# Reading a designed interface on the DUF7344 domain-containing protein

The binder covers a target surface built mainly from helices, with short loop stretches between them. Part of that surface is acidic and invites positive charge. The rest is mostly nonpolar, made of small side chains with a few larger ones, and invites a close-fitting greasy partner. The target is a DUF7344 domain-containing protein, and the binder is a minibinder of 69 residues. Everything said here about structure or binding is calculated by structure prediction; nothing has been measured.

Target sequence: MSRRGVGRHTAFEETEEKMTTTPDSGPDCAEFVLAVLEWLDERDEPTDTVDQAFEVLASERRRLFLEVMQVYGESLTLPDAAEEVAVRETGASVQELSAQCVANVYISLYHDHLPRLVRAGLVEYDQERDLVSPVGLT

Starting binder sequence: SRLDDRERGALYFRRYLAARAAYRANGGIDEEQRQIMDLYLDFFLGVLERNPDVFTPEELAEFRRKAAQ

The predicted pose of the binder on its target:
């Protein structure tokens, strides 16, 4: 099954001090949720599997990381993967990326996202070699 | 496009030098820059460890000279 990117990037930040709601100019959350529920209704997936998949996909950085693993289809060092994620997040070339930007992505992948993806059985991580391998993503 | 191991090593070392320059320009007190500096040196050394023949001995000597500056 190929990953389908949920490409909606919300530009809205809601301010809690004021009751101001800004309508989303694209498909709103309710419409998207209903479409996903319809899709799920046509399947017979265990509840735990569905919950785990949504937890994994609830982060843009995790989705981009999985895309990188799918595109390359082979092991990458975590620094290399962080570079590829940073390119996708910013739209910048490798030469335009700051050291700080890429380092922040690497640290986030190492401490937060990678443990979740390993637990979900989607990647394997060789900590000694700092090497990430896709599992069943191709 | 994907960089090969040689290109990755050169990139990481260049970023190490840039972070070191920023660290020194701030009087050697910016802990975030020191962390970034150390991280990229570690990335560079990792490339060397995984790829012992990626750079020539002459190139390695040049990297050492720059690191010693």

On the target, the acidic part comprises Glu74, Asp80, Glu83 and Glu84, with Tyr72, Thr77 and Pro79 nearby. The nonpolar part runs through Val94, Ala99, Val102, Ala103, Tyr106 and Ile107, with the polar Gln95 and Gln100 among them. In the starting binder, Arg2, Arg8 and Arg15 form salt bridges with the acids, while Ile36, Leu39, Tyr40 and Phe43 on helix 2 lie against the nonpolar part.

Each round makes one or two replacements in the current lead. A variant that ranks higher becomes the new lead; otherwise the lead stays as it is.

## Round 1: arginine 14 to lysine

This replacement is on binder helix 1. The variant ranks higher than the starting design and becomes the current lead. Arg14 hydrogen-bonds to target Gln95, whereas Lys14 has no lasting contact with the target. Elsewhere, binder Arg8 gains a salt bridge with Glu83 and binder Leu11 loses its packing against Val94. Both side chains are positively charged, so charge does not separate them. The hydrogen bond to Gln95 is perhaps dispensable, but the contacts do not show where the gain comes from.

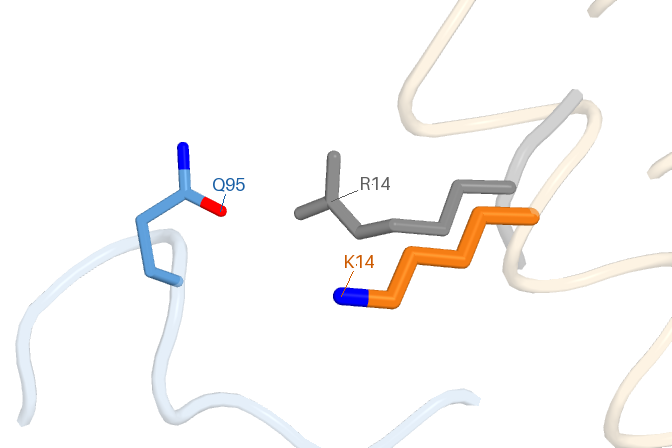
Arginine 14 to lysine, with the old side chain in gray, the new one in orange and target Gln95 in blue. Only one of the repeated predictions is pictured each time, with dashes for its possible hydrogen bonds; some don't hold up in repeat predictions, and the text doesn't count them.

## Round 2: leucine 11 to isoleucine and leucine 39 to phenylalanine

One replacement is on helix 1, the other on helix 2. Together they make the binder far less likely to bind, by the model, and the lead is unchanged. In the lead, Leu11 only grazes target Glu83 and Val94, while Leu39 packs against Ala103, Tyr106 and Ile107. With both replacements, the model finds no reliable placement for the new side chains. All four residues are nonpolar, so a difference in size or shape is the likelier problem. The pair cannot be split from this round alone.

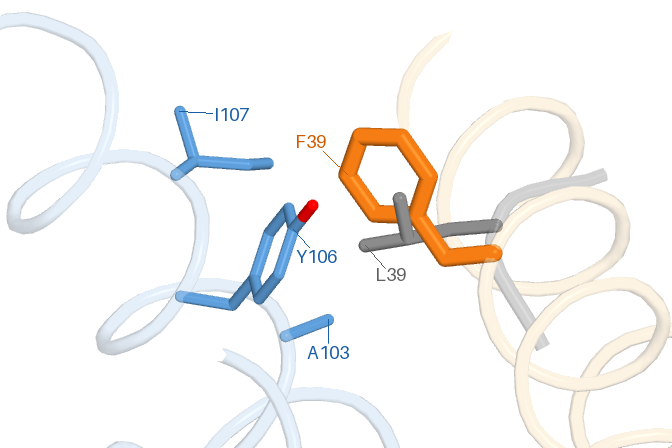
Leucine 39 to phenylalanine, beside target Ala103, Tyr106 and Ile107.

## Round 3: arginine 50 to lysine

Position 50 is on helix 2, and this replacement keeps its positive charge. The modelled interface deteriorates, so the variant is set aside. Arg50 packs against target Thr77; Lys50 instead hydrogen-bonds to the backbone of target Arg129. Binder Arg15 gains packing on Val102, and binder Tyr40 gains a hydrogen bond to the backbone of Ala103. Against that, binder Arg2 loses its packing on Tyr72, and Arg8 loses its salt bridge with Glu83. With gains and losses on both sides, the contacts do not settle why the ranking falls.

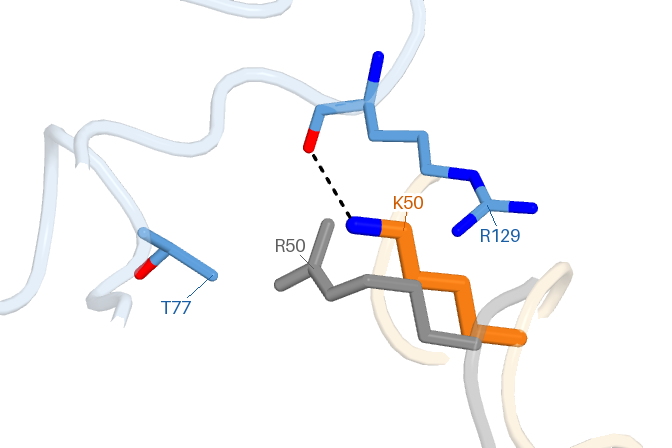
Arginine 50 to lysine, with target Thr77 and Arg129.

## Round 4: tyrosine 40 to phenylalanine and phenylalanine 43 to arginine

Both positions are on helix 2, facing the nonpolar part of the target. The double variant ranks lower, and the lead stays in place. Tyr40 packs on target Ala99 and hydrogen-bonds to its backbone; Phe40 gives up the hydrogen bond but packs on both Ala99 and Val102. Phe43 packs on Pro79 and Tyr106, while Arg43 keeps only Pro79. Binder Gln33 gains a hydrogen bond to Gln100, and binder Leu39 loses Tyr106. A charged side chain probably suits the spot beside Tyr106 less well than an aromatic one, though this round does not separate the two replacements.

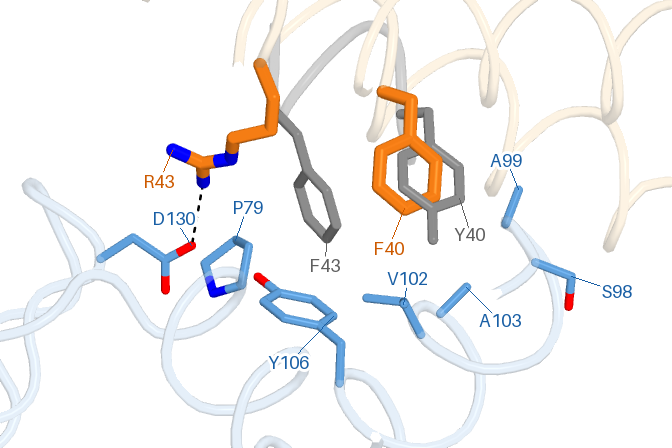
Tyrosine 40 to phenylalanine and phenylalanine 43 to arginine, near target Pro79, Ala99, Val102 and Tyr106.

## Round 5: tyrosine 40 to serine and phenylalanine 43 to glutamine

The same two helix 2 positions change again, this time to polar side chains without rings. The result underperforms the lead by a wide margin in silico and is not kept. The lead's Tyr40 contacts Ala99 through packing and a backbone hydrogen bond, and its Phe43 packs on Pro79 and Tyr106. Neither Ser40 nor Gln43 is placed dependably by the model. Losing two aromatic rings from a nonpolar surface is a plausible cause, but the share of each is unknown.

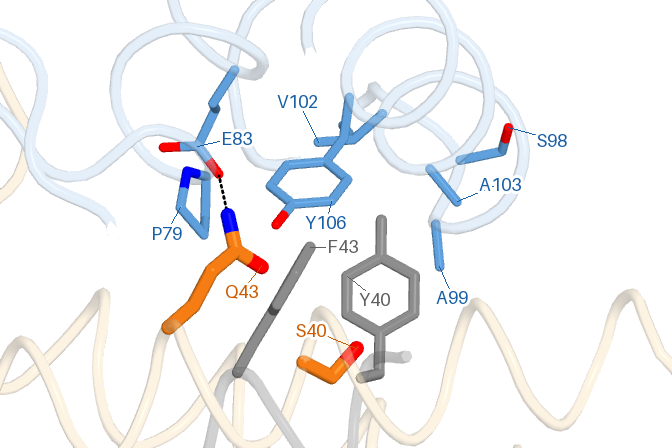
Tyrosine 40 to serine and phenylalanine 43 to glutamine, near target Pro79, Ala99, Ala103 and Tyr106.

## Round 6: tyrosine 40 to phenylalanine

Here the helix 2 replacement at position 40 is tried alone. It is predicted to be very helpful, ranking far higher, and it is carried forward. Phe40 packs on target Ala99 and Val102, where Tyr40 packed on Ala99 alone and hydrogen-bonded to its backbone. Binder Tyr12 also gains a hydrogen bond to the backbone of Asp80, while Arg8 loses its salt bridge with Glu83. The less polar ring seems the better match for these small nonpolar residues. The comparison with round 4 also points to Arg43 as the harmful half of that pair.

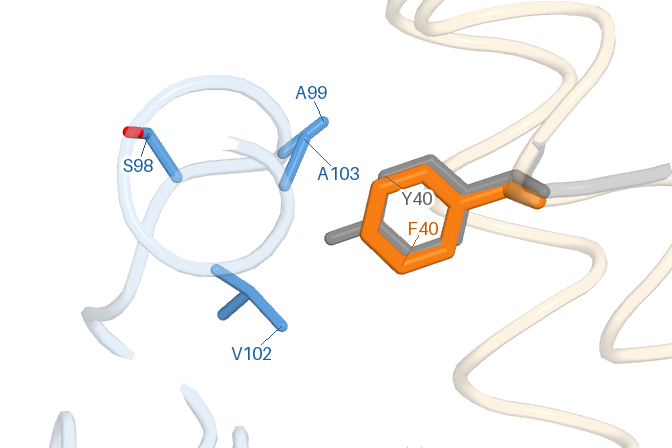
Tyrosine 40 to phenylalanine, with target Ser98, Ala99, Val102 and Ala103.

## Round 7: tyrosine 12 to phenylalanine

Position 12 is on helix 1, near the acidic part of the target. This variant ranks far lower, so Tyr12 stays. Tyr12 packs on target Pro79 and hydrogen-bonds to both the side chain and the backbone of Asp80. The model has no trustworthy position for Phe12. Phenylalanine keeps the aromatic ring but cannot make those side-chain hydrogen bonds; whether that accounts for so large a fall is not something the contacts can show.

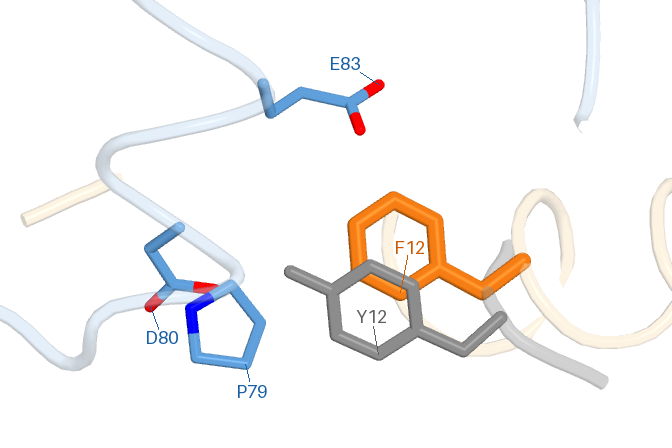
Tyrosine 12 to phenylalanine, laid onto the earlier design's pose, with target Pro79, Asp80 and Glu83.

## Round 8: tyrosine 12 to arginine and arginine 15 to tyrosine

These helix 1 replacements in effect exchange two neighboring side chains. The exchange is predicted to be severely harmful, and the lead is retained. Tyr12 holds Pro79 and Asp80 as before. Arg15 forms a salt bridge with target Glu83, hydrogen-bonds to the backbone of Val94 and packs on Ala99. After the exchange, neither new side chain has a pose to rely on. Tyrosine cannot offer Glu83 the positive charge that arginine does, which may be part of the cost, but the two changes remain entangled.

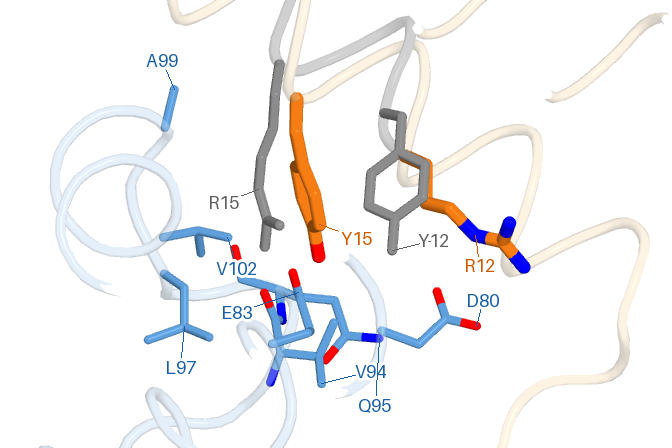
Tyrosine 12 to arginine and arginine 15 to tyrosine, laid onto the earlier design's pose, near target Asp80, Glu83, Val94 and Ala99.

## Round 9: leucine 3 to valine and arginine 8 to lysine

Leu3 is in the loop before helix 1, and Arg8 is on that helix. Both replacements look conservative, yet the modelled interface deteriorates sharply and the lead does not change. Leu3 makes only light contact with target Val94. Arg8 packs on Asp80 and forms salt bridges with Asp80 and Glu84. The model cannot place Val3 or Lys8 with any assurance. Lysine preserves the positive charge, so loss of charge is not the explanation, and the contacts offer no clear alternative.

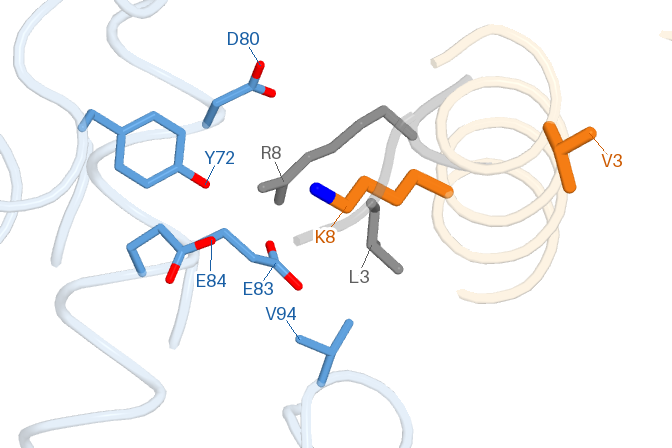
Leucine 3 to valine and arginine 8 to lysine, laid onto the earlier design's pose, near target Tyr72, Asp80, Glu84 and Val94.

## Round 10: arginine 15 to asparagine and leucine 39 to tyrosine

One change is on helix 1, the other on helix 2. The pair ranks far lower than the lead and goes no further. Asn15 still packs on target Ala99 but loses the salt bridge with Glu83 and the hydrogen bond to the backbone of Val94. Tyr39 keeps Leu39's packing on Tyr106 and adds Ile107. Arg8 picks up a salt bridge with Glu83, which does not rescue the ranking. The loss of positive charge at position 15 is a reasonable suspect, though Tyr39 cannot be cleared.

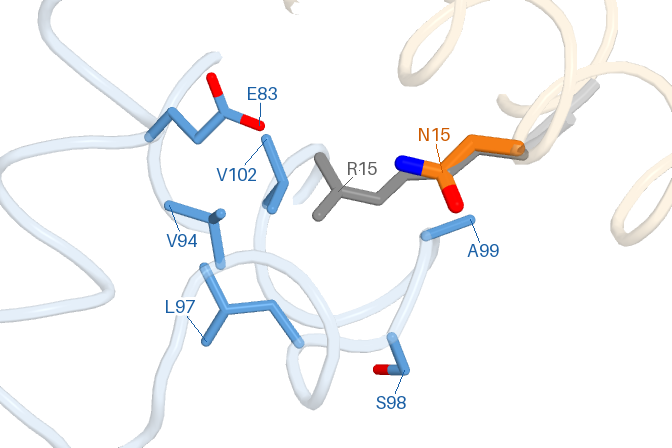
Arginine 15 to asparagine, with target Glu83, Val94, Ala99 and Val102.

## Round 11: tyrosine 12 to phenylalanine and valine 54 to alanine

The helix 1 replacement from round 7 returns, paired with one in a binder loop. This combination outperforms the lead in silico, and both changes are carried forward. Phe12 packs on target Pro79 and Glu83, without Tyr12's hydrogen bonds to Asp80. Arg8 regains a salt bridge with Glu83. Neither Val54 nor Ala54 has a lasting contact with the target. The contrast with round 7 is striking: Ala54 may help indirectly, or the prediction may be unsteady at position 12. The contacts cannot tell these apart.

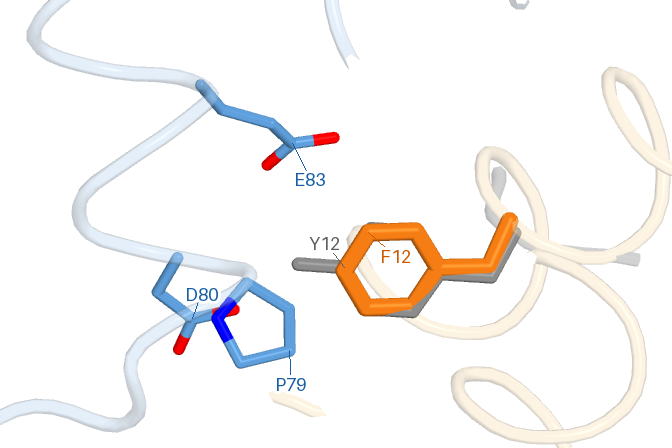
Tyrosine 12 to phenylalanine, with target Pro79, Asp80 and Glu83.

## Round 12: isoleucine 36 to valine

This helix 2 replacement trims a nonpolar side chain slightly. It looks harmless by the model, ranking about level with the lead, and is not adopted. Ile36 packs on target Ala99, Gln100 and Ala103; Val36 keeps the two alanines and loses Gln100. The shared nonpolar character probably explains why so little changes.

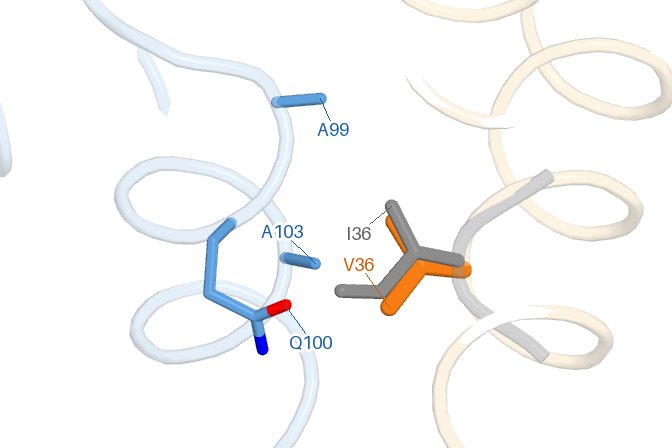
Isoleucine 36 to valine, with target Ala99, Gln100 and Ala103.

## Round 13: leucine 39 to histidine

Position 39 on helix 2 now changes alone. The variant is much less likely to bind, by the model, and Leu39 remains. Leu39 packs on target Tyr106, whereas His39 makes only glancing contact with Tyr106 and Ile107. Histidine is more polar than leucine, which likely makes it a poorer partner for this nonpolar area.

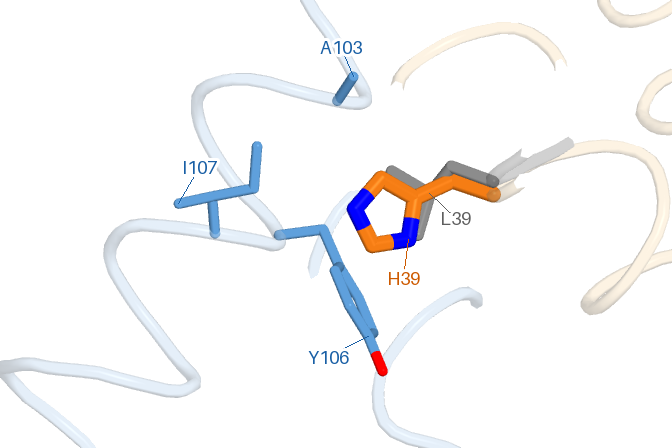
Leucine 39 to histidine, with target Ala103, Tyr106 and Ile107.

## Round 14: arginine 8 to leucine and arginine 15 to histidine

Both helix 1 arginines facing the acidic part are replaced together. The computed ranking drops steeply, and neither replacement is retained. In the lead, Arg8 hydrogen-bonds to target Tyr72, packs on Asp80 and forms salt bridges with Asp80, Glu83 and Glu84. Arg15 pairs with Glu83, hydrogen-bonds to the backbones of Val94 and Leu97, and packs on Ala99 and Val102. The model gives no dependable pose for Leu8 or His15. Leucine has no charge and histidine is often neutral, so weaker pairing with the acids is the likely cost.

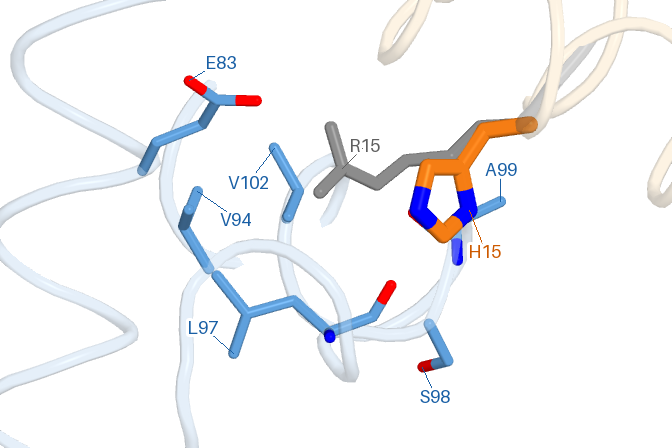
Arginine 15 to histidine, laid onto the earlier design's pose, with target Glu83, Val94, Leu97, Ala99 and Val102.

## Round 15: glutamate 32 to aspartate and lysine 66 to leucine

Glu32 is on helix 2 and Lys66 on helix 3. With both replaced, the modelled interface improves, and the pair enters the lead. Glu32 hydrogen-bonds to target Gln100, a contact that the shorter Asp32 does not hold. Position 66 has no lasting target contact before or after. The listed contacts therefore do not explain the gain, and it cannot be assigned to either replacement.

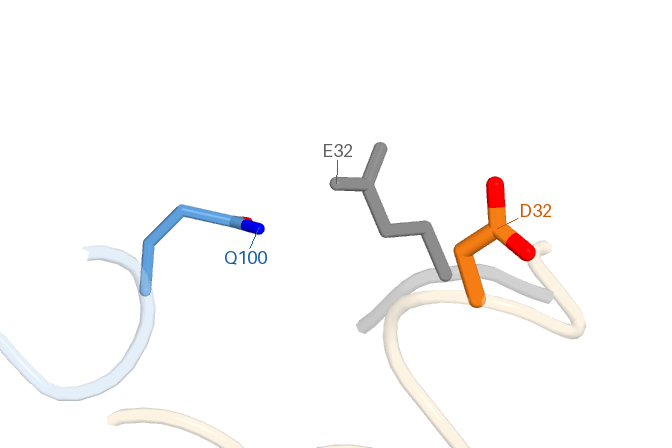
Glutamate 32 to aspartate, with target Gln100.

## Round 16: phenylalanine 43 to proline

This is a single replacement on helix 2. It is predicted to be strongly harmful, so Phe43 is kept. Phe43 packs on target Pro79 and Tyr106; Pro43 has no pose the model can vouch for. Proline is smaller and has no aromatic ring, so it probably cannot replace phenylalanine's cover of these two residues.

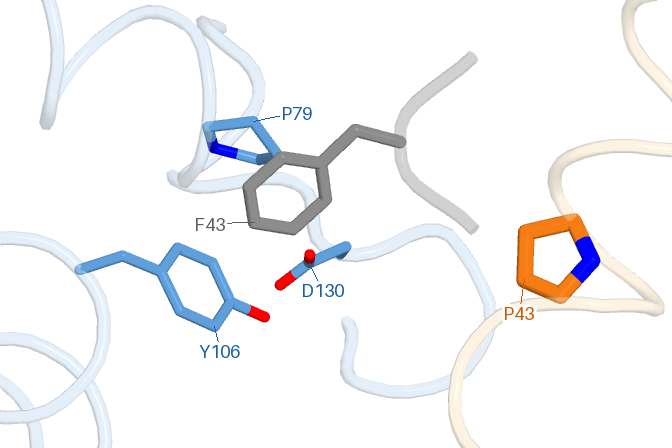
Phenylalanine 43 to proline, laid onto the earlier design's pose, with target Pro79, Tyr106 and Asp130.

## Round 17: glutamine 33 to asparagine

Position 33 is on helix 2, at the margin of the interface. The variant ranks about the same as the lead, which is left unchanged. Gln33 just reaches target Gln100, and the shorter Asn33 has no lasting contact. So slight a contact probably contributes little.

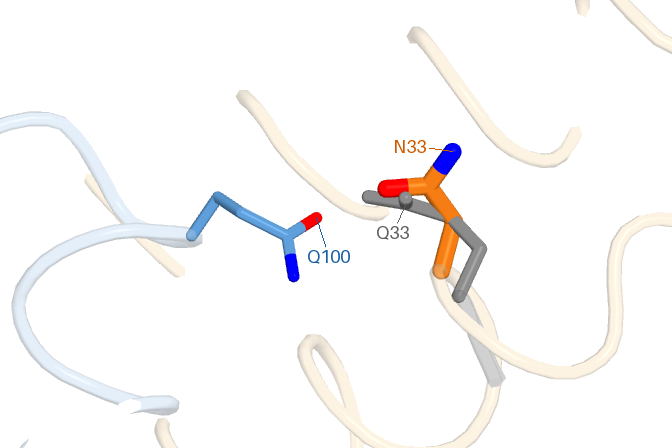
Glutamine 33 to asparagine, with target Gln100.

## The final design

The best design overall is the lead set in round 15. It carries Phe12, Lys14, Asp32, Phe40, Ala54 and Leu66, and it ranks far higher than the starting design by computation.

Final binder sequence: SRLDDRERGALFFKRYLAARAAYRANGGIDEDQRQIMDLFLDFFLGVLERNPDAFTPEELAEFRRLAAQ

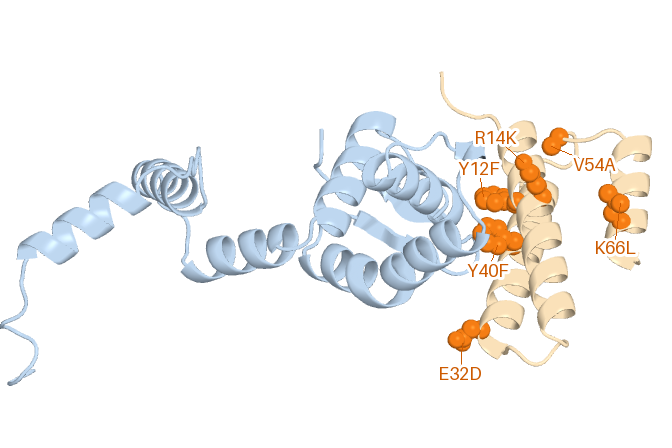
The whole final complex, with the target in pale blue, the binder in pale orange and the side chains that differ from the start as orange spheres.

## What this target wants from a binder

The predictions favor arginine at binder positions 8 and 15, facing target Asp80, Glu83 and Glu84. Every replacement tried at either position ranks far lower, even lysine at 8, but always alongside a second change, so the evidence is suggestive rather than clean. Arg2, which is never varied, adds a salt bridge with Glu74. At position 50, arginine ranks above lysine.

On helix 2, the predictions favor a nonpolar face. Phenylalanine at 40 is the clearest gain, covering Ala99, Val102 and Ala103. Phenylalanine at 43 suits Pro79 and Tyr106; proline there fares badly alone, and arginine and glutamine fare badly in pairs. Leucine at 39 is best left alone: histidine is harmful by itself, and phenylalanine and tyrosine appear only in failing pairs. Position 36 accepts isoleucine or valine.

Position 12 remains open, since phenylalanine there falls alone and rises with Ala54. Hydrogen bonds to Gln95 and Gln100 seem dispensable, as designs without them still rank higher. What the predictions advise against is removing positive charge opposite the acids, or placing polar or charged side chains against the nonpolar part.